# Reading a basic helical face: an antibody Fv against a HicA family toxin

The target is a type II toxin-antitoxin system HicA family toxin from Actinomycetes, possibly one domain of a longer protein. The site poses a mixed chemical problem: a helical surface crowded with positive charge sits beside a small greasy patch, so a binder must supply acids and nonpolar surface, each in the right place. The structures and the binding changes described here are all computed; nobody has measured them.

Target sequence: MPVPSQPAHLSKHQRSTLRQIFQHPAGHNIGWRAVLSLLAAVGSAEERHDGKVAVTIGAQTEYFEPPRHKDITTQAVVNLRRMLTQTGYRADAAKPPAGSAP

Starting antibody, heavy and light variable domains: VH: QVQLVQSGAELKKPGASVKLSCKASGYTFTDSVISWVKQATGQGLEWIGEIWIEDDDTYYNEKFKGRATLTADKSTSTAYMELRSLRSEDSAVYFCARDPMESDDTIWGTGTTVTVSS VL: DIQMTQSPSSLSASVGDRVTITCKASDHIFGDLAWYQQKPGQAPRLLISGASTLHTGVPSRFSGSGTGKDYTLTISSLQPEDFATYYCQQSHRGPSTFGGGTKVEIK

Residues are numbered sequentially along each chain; H: and L: mark the antibody's heavy and light chains, and unprefixed residues belong to the toxin. At the start, heavy-chain acids H:D55, H:D57 and H:D104 face R15, K95 and K12, while H:W52 lies across S11, K12 and R15. On the light chain, L:F30 covers L36, S37 and A40, L:D32 hydrogen-bonds to H13, and L:H92 reaches Q14 and S37.

## Step 1: H:M101F/H:E102Y

We evaluate H:M101F/H:E102Y, two neighbors in CDR-H3. This binder is predicted to bind far more weakly than the running best, which stays the starting design. Before the swaps, M101 only grazes K12, S16 and R19, and E102 has no steady partner. The new pair has no reliable modelled pose, so the contacts don't explain the size of the drop.

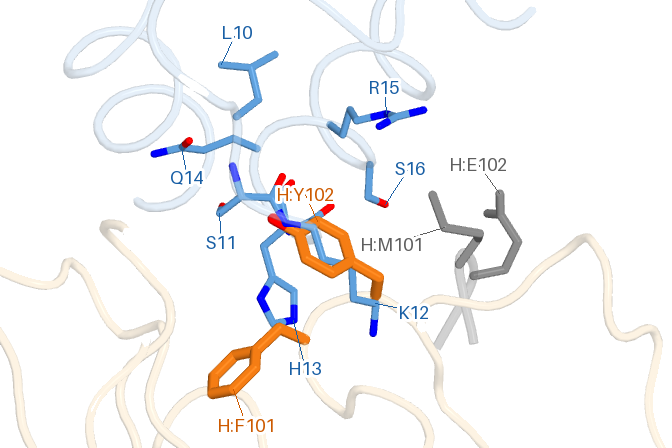
H:M101F and H:E102Y laid onto the earlier design's pose, near K12, R15 and S16, with old side chains gray, new ones orange and target residues blue. In every panel, a dashed line is a polar contact in that particular model; the text goes by what most predictions agree on, which may be fewer bonds.

## Step 2: L:F30H/L:S91N

The predicted effect of L:F30H/L:S91N on binding is negative, and the running best is unchanged. In CDR-L1, F30 covers L36, S37 and A40; in CDR-L3, S91 just brushes S11. Neither replacement is placed with confidence. One plausible reason is that histidine, more polar than phenylalanine, suits the greasy patch less well, though S91N may share the blame.

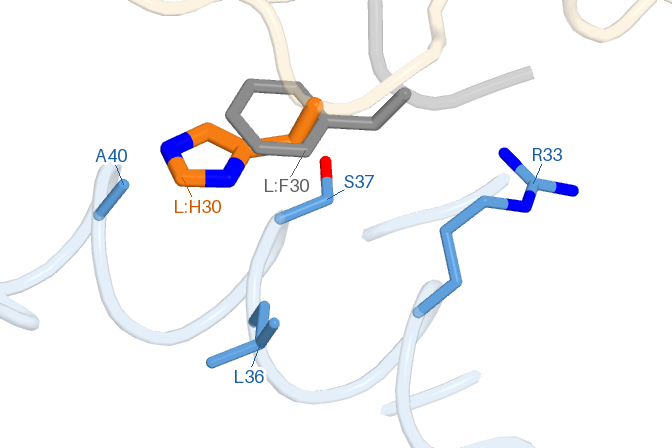
L:F30H beside R33, L36, S37 and A40.

## Step 3: H:V33I/L:F30Y

Honestly, the H:V33I/L:F30Y mutant looks like an improvement in the predictions, and it becomes the running best. In CDR-H1, V33 has no steady contact, whereas I33 now rests against K12. Y30 keeps the contacts F30 had with L36, S37 and A40, so the aromatic ring still covers the patch. The pose shifts as well, and nothing here separates the two contributions.

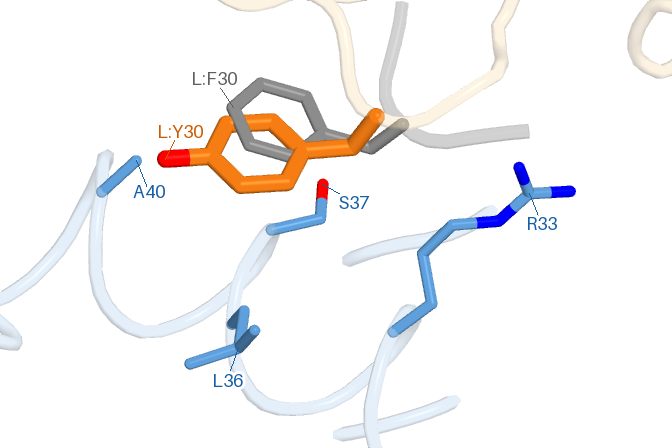
L:F30Y over L36, S37 and A40, with R33 nearby.

## Step 4: H:D55E/L:D32T

Predicted binding to the target under H:D55E/L:D32T is severely impaired, so the step 3 design remains the running best. There, D55 in CDR-H2 lies against K95, and D32 in CDR-L1 hydrogen-bonds to H13. The model settles on no dependable position for either new residue. Threonine has neither aspartate's charge nor much bulk, which may hurt beside H13, but the pair can't be untangled.

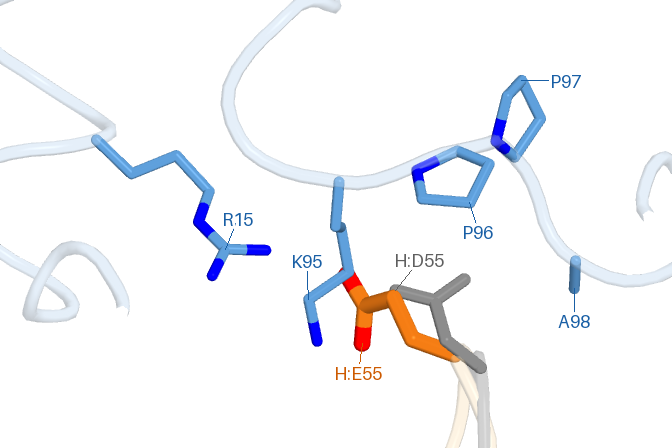
H:D55E laid onto the earlier design's pose, near R15 and K95.

## Step 5: H:D104L/L:D32L

From what the model says, H:D104L/L:D32L likely diminishes binding, and by a wide margin; the running best stays. D104, in CDR-H3, forms a salt bridge with K12 and a hydrogen bond to H13, which D32 also hydrogen-bonds from the light chain. Leucine can do neither, and the variant's pose is uncertain. Losing the negative charge opposite K12 is a likely part of the cost.

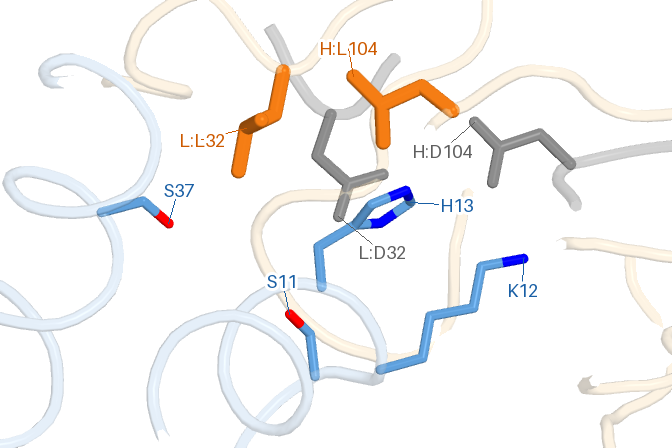
H:D104L and L:D32L around K12 and H13, with S11 and S37 also drawn.

## Step 6: H:W52Y/H:D57E

We evaluate H:W52Y/H:D57E, both in CDR-H2. This binder is predicted to bind far more weakly than the running best, which is kept. W52 covers S11, K12 and R15; Y52 holds on to R15 and hydrogen-bonds to the backbone of K12. The acid at 57 trades a salt bridge with K95 for one with R15. The shifted pose even adds an H:E50 hydrogen bond to H9, an H:E102 salt bridge with R19 and a backbone hydrogen bond from L:H92 to Q14. These contacts don't account for so large a loss.

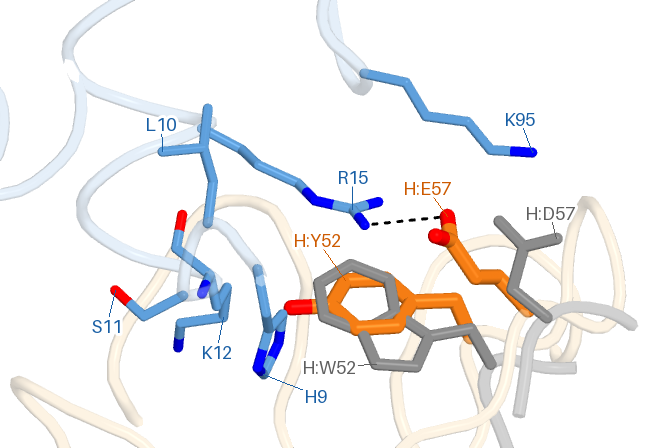
H:W52Y and H:D57E near H9, S11, K12, R15 and K95.

## Step 7: L:Y30I/L:G50P

The predicted effect of L:Y30I/L:G50P on binding is strongly negative, and the running best carries on unchanged. Y30 covers L36, S37 and A40, while G50 in CDR-L2 lightly touches R33. Neither new side chain has a pose worth trusting. Isoleucine is greasy but lacks an aromatic ring, which may matter on this patch; the proline could equally be at fault.

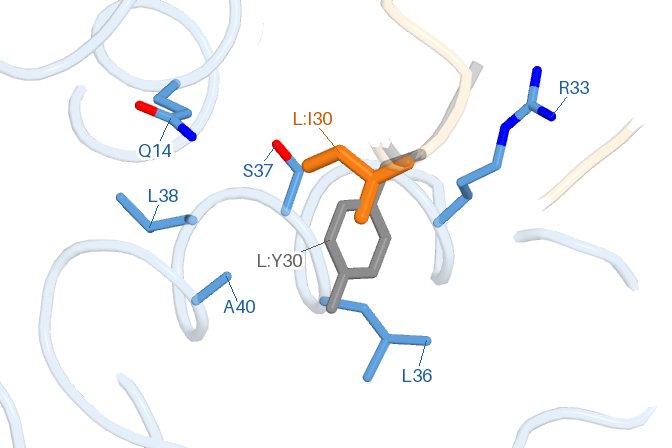
L:Y30I laid onto the earlier design's pose, near R33, L36, S37 and A40.

## Step 8: H:P100S/L:Y30V

Honestly, the H:P100S/L:Y30V mutant looks like a big step backward by prediction, and the running best holds. P100, in CDR-H3, makes a backbone hydrogen bond to K12, and Y30 covers the L36, S37 and A40 patch. The variant's pose is too uncertain to show what survives. Valine is smaller than tyrosine and has no ring, so thinner cover of the patch is a reasonable suspicion, with P100S unresolved.

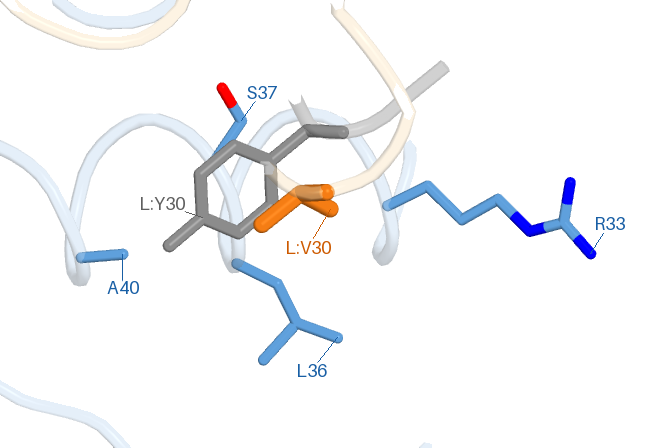
L:Y30V at the patch formed by L36, S37 and A40, with R33 nearby.

## Step 9: H:S103T/H:D104N

Predicted binding to the target under H:S103T/H:D104N is impaired, and the running best stays put. T103 keeps the backbone hydrogen bond to K12 that S103 makes. N104 keeps only a hydrogen bond to K12, in place of D104's salt bridge there and its hydrogen bond to H13. With the pose shifted, L:D32 also lets go of H13, though L:H92 gains a backbone hydrogen bond to Q14. The lost charge opposite lysine probably contributes.

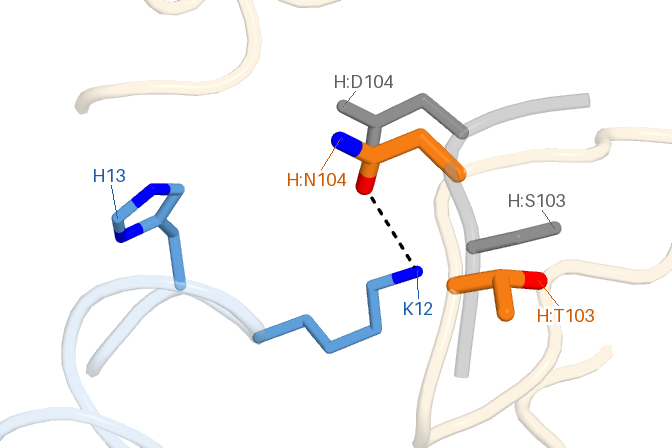
H:S103T and H:D104N facing K12 and H13.

## Step 10: L:D32E/L:G50H

From what the model says, L:D32E/L:G50H likely diminishes binding, so the running best is retained. E32 hydrogen-bonds to S11 and S37 instead of H13, while H50 now lies against H13, where G50 had only touched R33. L:H92 adds a backbone hydrogen bond to Q14 in the shifted pose. Contacts are exchanged rather than plainly lost, and they don't explain the decline.

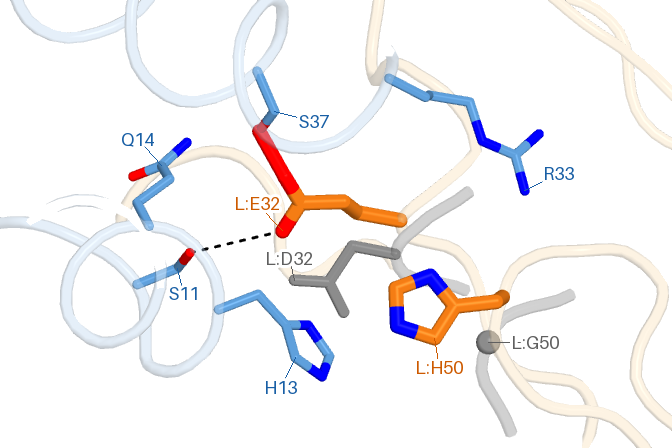
L:D32E and L:G50H around S11, H13, Q14, R33 and S37.

## Step 11: H:W52F/L:G31D

We evaluate H:W52F/L:G31D. This binder is predicted to bind about as strongly as the running best, and it is not carried forward. F52 still covers K12 and R15 but swaps S11 for H9. D31, in CDR-L1, forms a salt bridge with R33, which G31 barely reached. The shifted pose also adds salt bridges from H:E54 to R19 and H:D57 to R15, plus a backbone hydrogen bond from H:M101 to S16. Why these bring no predicted gain is unclear from the contacts.

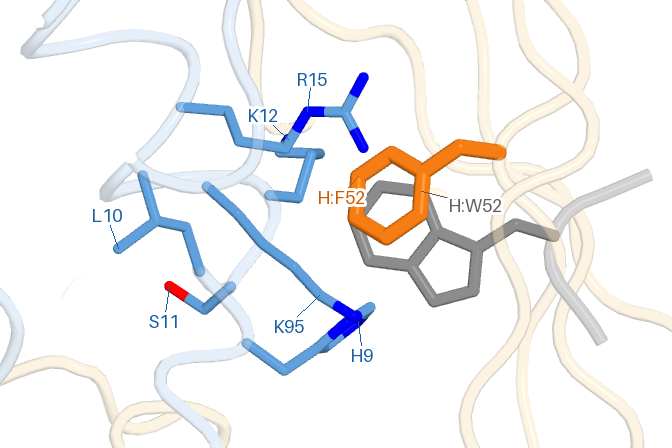
H:W52F near H9, S11, K12, R15 and K95.

## Step 12: H:W52F/L:D32F

The predicted effect of H:W52F/L:D32F on binding is positive, and this design becomes the running best. F52 again covers H9, K12 and R15. F32 gives up the hydrogen bond to H13 and instead lies against H13, A34 and S37. Elsewhere, H:E50 reaches H9, H:D57 pairs with R15, and the backbone of L:G50 bonds to R33. The costs are H:D99's salt bridge with K12 and hydrogen bonds from H:D104 to H13 and L:H92 to Q14. Broader aromatic contact from F32 may help, but the swaps arrive together.

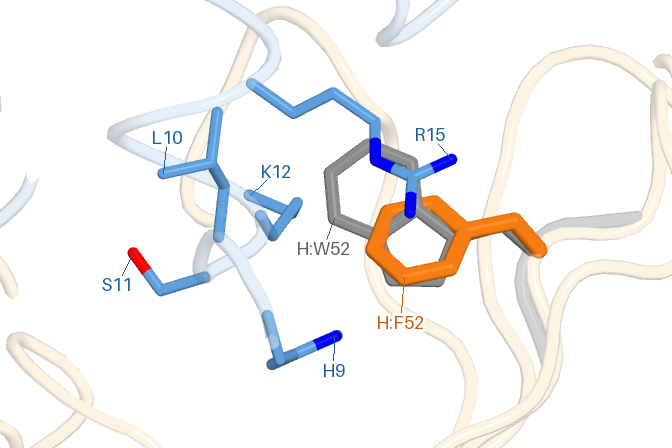
H:W52F near H9, S11, K12 and R15, with the old binder laid onto the new pose.

## Step 13: H:F52D/L:F32D

Honestly, the H:F52D/L:F32D mutant looks like a major step backward in the predictions, and the step 12 design remains the running best. D52 forms a salt bridge with R15, but H:D55 and H:D57 lose theirs to the same residue. D32 regains its H13 hydrogen bond, H:D104 does likewise, and L:H92 recovers Q14, while L:S91 loses H13. Two aromatic surfaces are gone, and another acid at R15 seems to replace existing charge pairs rather than add to them.

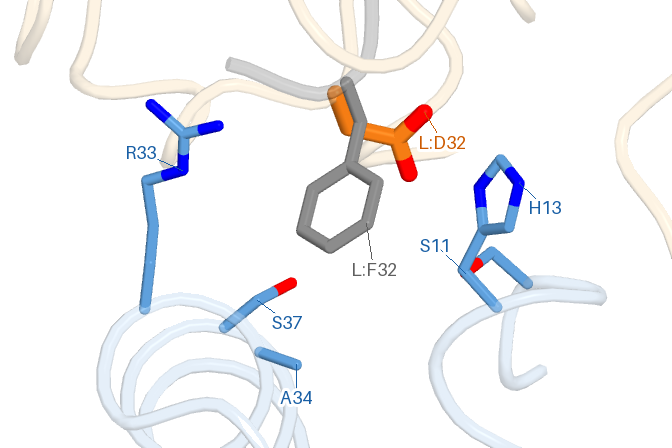
L:F32D near S11, H13, R33, A34 and S37.

## Step 14: H:I33V/H:E102Y

Predicted binding to the target under H:I33V/H:E102Y is improved, making this the running best. V33 keeps the contact with K12. At 102, a hydrogen bond from glutamate to S16 gives way to tyrosine lying against S16 and Q20, while H:E50 loses its hydrogen bond to H9. Tyrosine's larger surface may be the benefit. E102Y also appears in step 1's far weaker pair, so its value may depend on its neighbor at 101 or on the rest of the design.

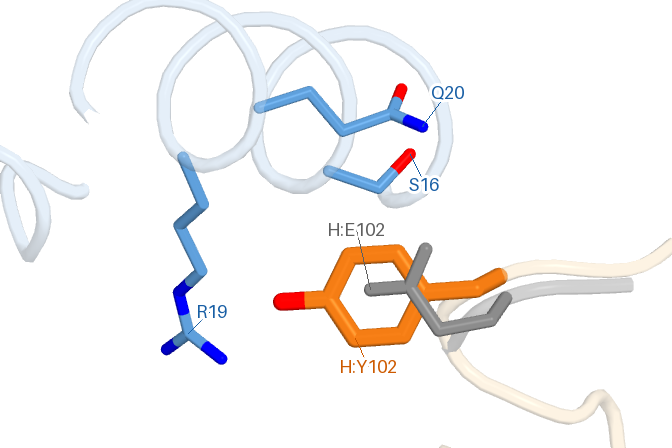
H:E102Y near S16, R19 and Q20.

## Step 15: H:F52Y/L:Y30S

From what the model says, H:F52Y/L:Y30S likely diminishes binding severely, and the step 14 design stays the running best. F52 covers K12 and R15; Y30 covers L36, S37 and A40. Neither replacement has a dependable pose. Serine is small and polar, so it probably leaves the greasy patch poorly covered, though F52Y may add to the damage.

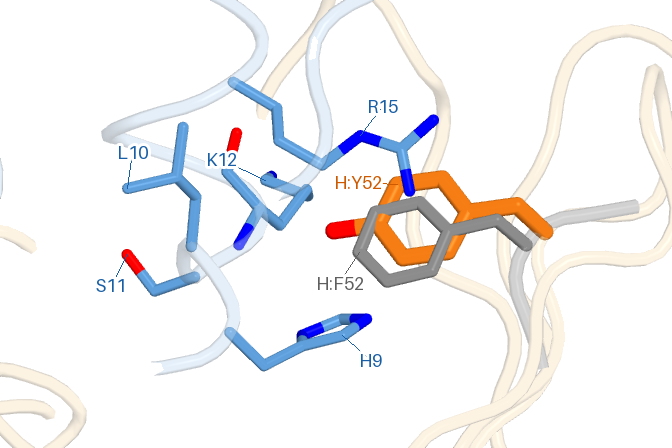
H:F52Y laid onto the earlier design's pose, near H9, S11, K12 and R15.

## Step 16: H:D55E/L:G50T

We evaluate H:D55E/L:G50T. This binder is predicted to bind about as strongly as the running best, which is kept. D55 pairs with R15, whereas E55 pairs with R19, and H:E54 loses its own salt bridge to R19. The backbone bond from H:M101 to S16 also goes. T50 touches H13 and R33 only lightly. Either acid finds an arginine here, which may be why little changes.

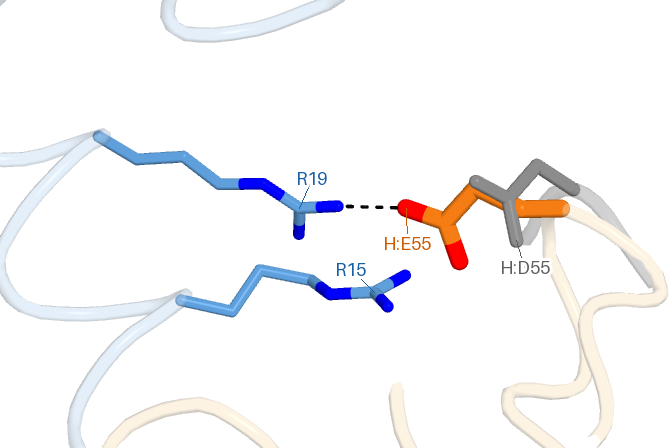
H:D55E between R15 and R19.

## Step 17: H:S103W/L:F32A

The predicted effect of H:S103W/L:F32A on binding is strongly negative, and the running best stands. S103 makes a backbone hydrogen bond to K12, and F32 lies against H13, A34 and S37. The model gives no firm pose for the new pair. Alanine is far too small to replace the phenylalanine surface, a likely loss, while the effect of the bulky tryptophan can't be separated.

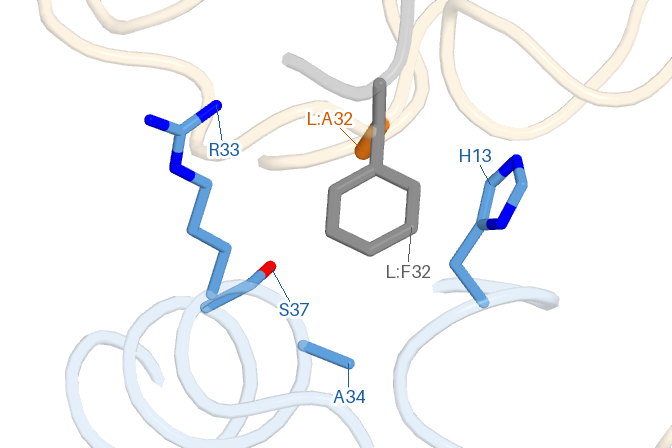
L:F32A near H13, R33, A34 and S37.

## The design that stands at the end

The overall best is the step 14 design, predicted to bind far more strongly than the start. It differs at four positions: H:W52F, H:E102Y, L:F30Y and L:D32F. H:V33 is back to its original identity.

Final antibody, heavy and light variable domains: VH: QVQLVQSGAELKKPGASVKLSCKASGYTFTDSVISWVKQATGQGLEWIGEIFIEDDDTYYNEKFKGRATLTADKSTSTAYMELRSLRSEDSAVYFCARDPMYSDDTIWGTGTTVTVSS VL: DIQMTQSPSSLSASVGDRVTITCKASDHIYGFLAWYQQKPGQAPRLLISGASTLHTGVPSRFSGSGTGKDYTLTISSLQPEDFATYYCQQSHRGPSTFGGGTKVEIK

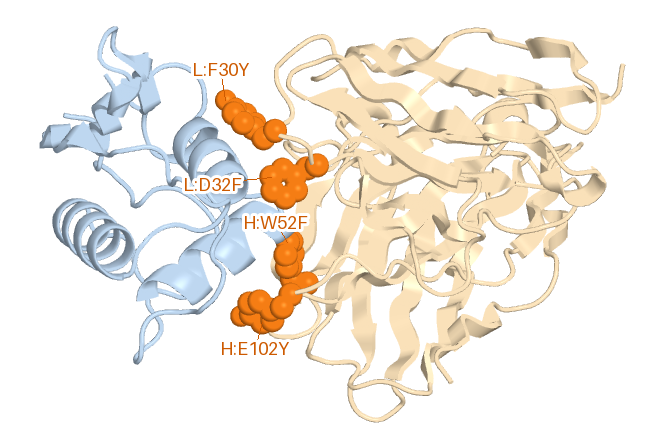
The whole final complex, with the target pale blue, the binder pale orange and the side chains that differ from the start shown as orange spheres.

## What this target wants from a binder

The predictions favor an aromatic light-chain edge. At L:30, tyrosine or phenylalanine covers L36, S37 and A40; histidine, isoleucine, valine and serine all appear in weaker pairs. At L:32, phenylalanine against H13, A34 and S37 is favored, while returning to aspartate or cutting back to alanine coincides with large losses.

The heavy chain needs acids facing the basic helix. H:D104 opposite K12 looks important, since both uncharged replacements come with weaker predicted binding. H:E54, H:D55 and H:D57 serve R15 and R19, and glutamate at 55 is tolerated in the later design, though not in step 4's pair. More acid is not automatically better, as H:F52D suggests.

Between those charges, the predictions favor phenylalanine at H:52 over K12 and R15, with tyrosine and aspartate both found in much weaker pairs. Tyrosine at H:102 suits S16 and Q20 in the later design, and a small aliphatic residue is enough at H:33. H:P100 and H:S103 hold K12 through their backbones, so swaps there, especially bulky ones, are best treated with caution. Because every step changes two residues, these single-position lessons remain inferences.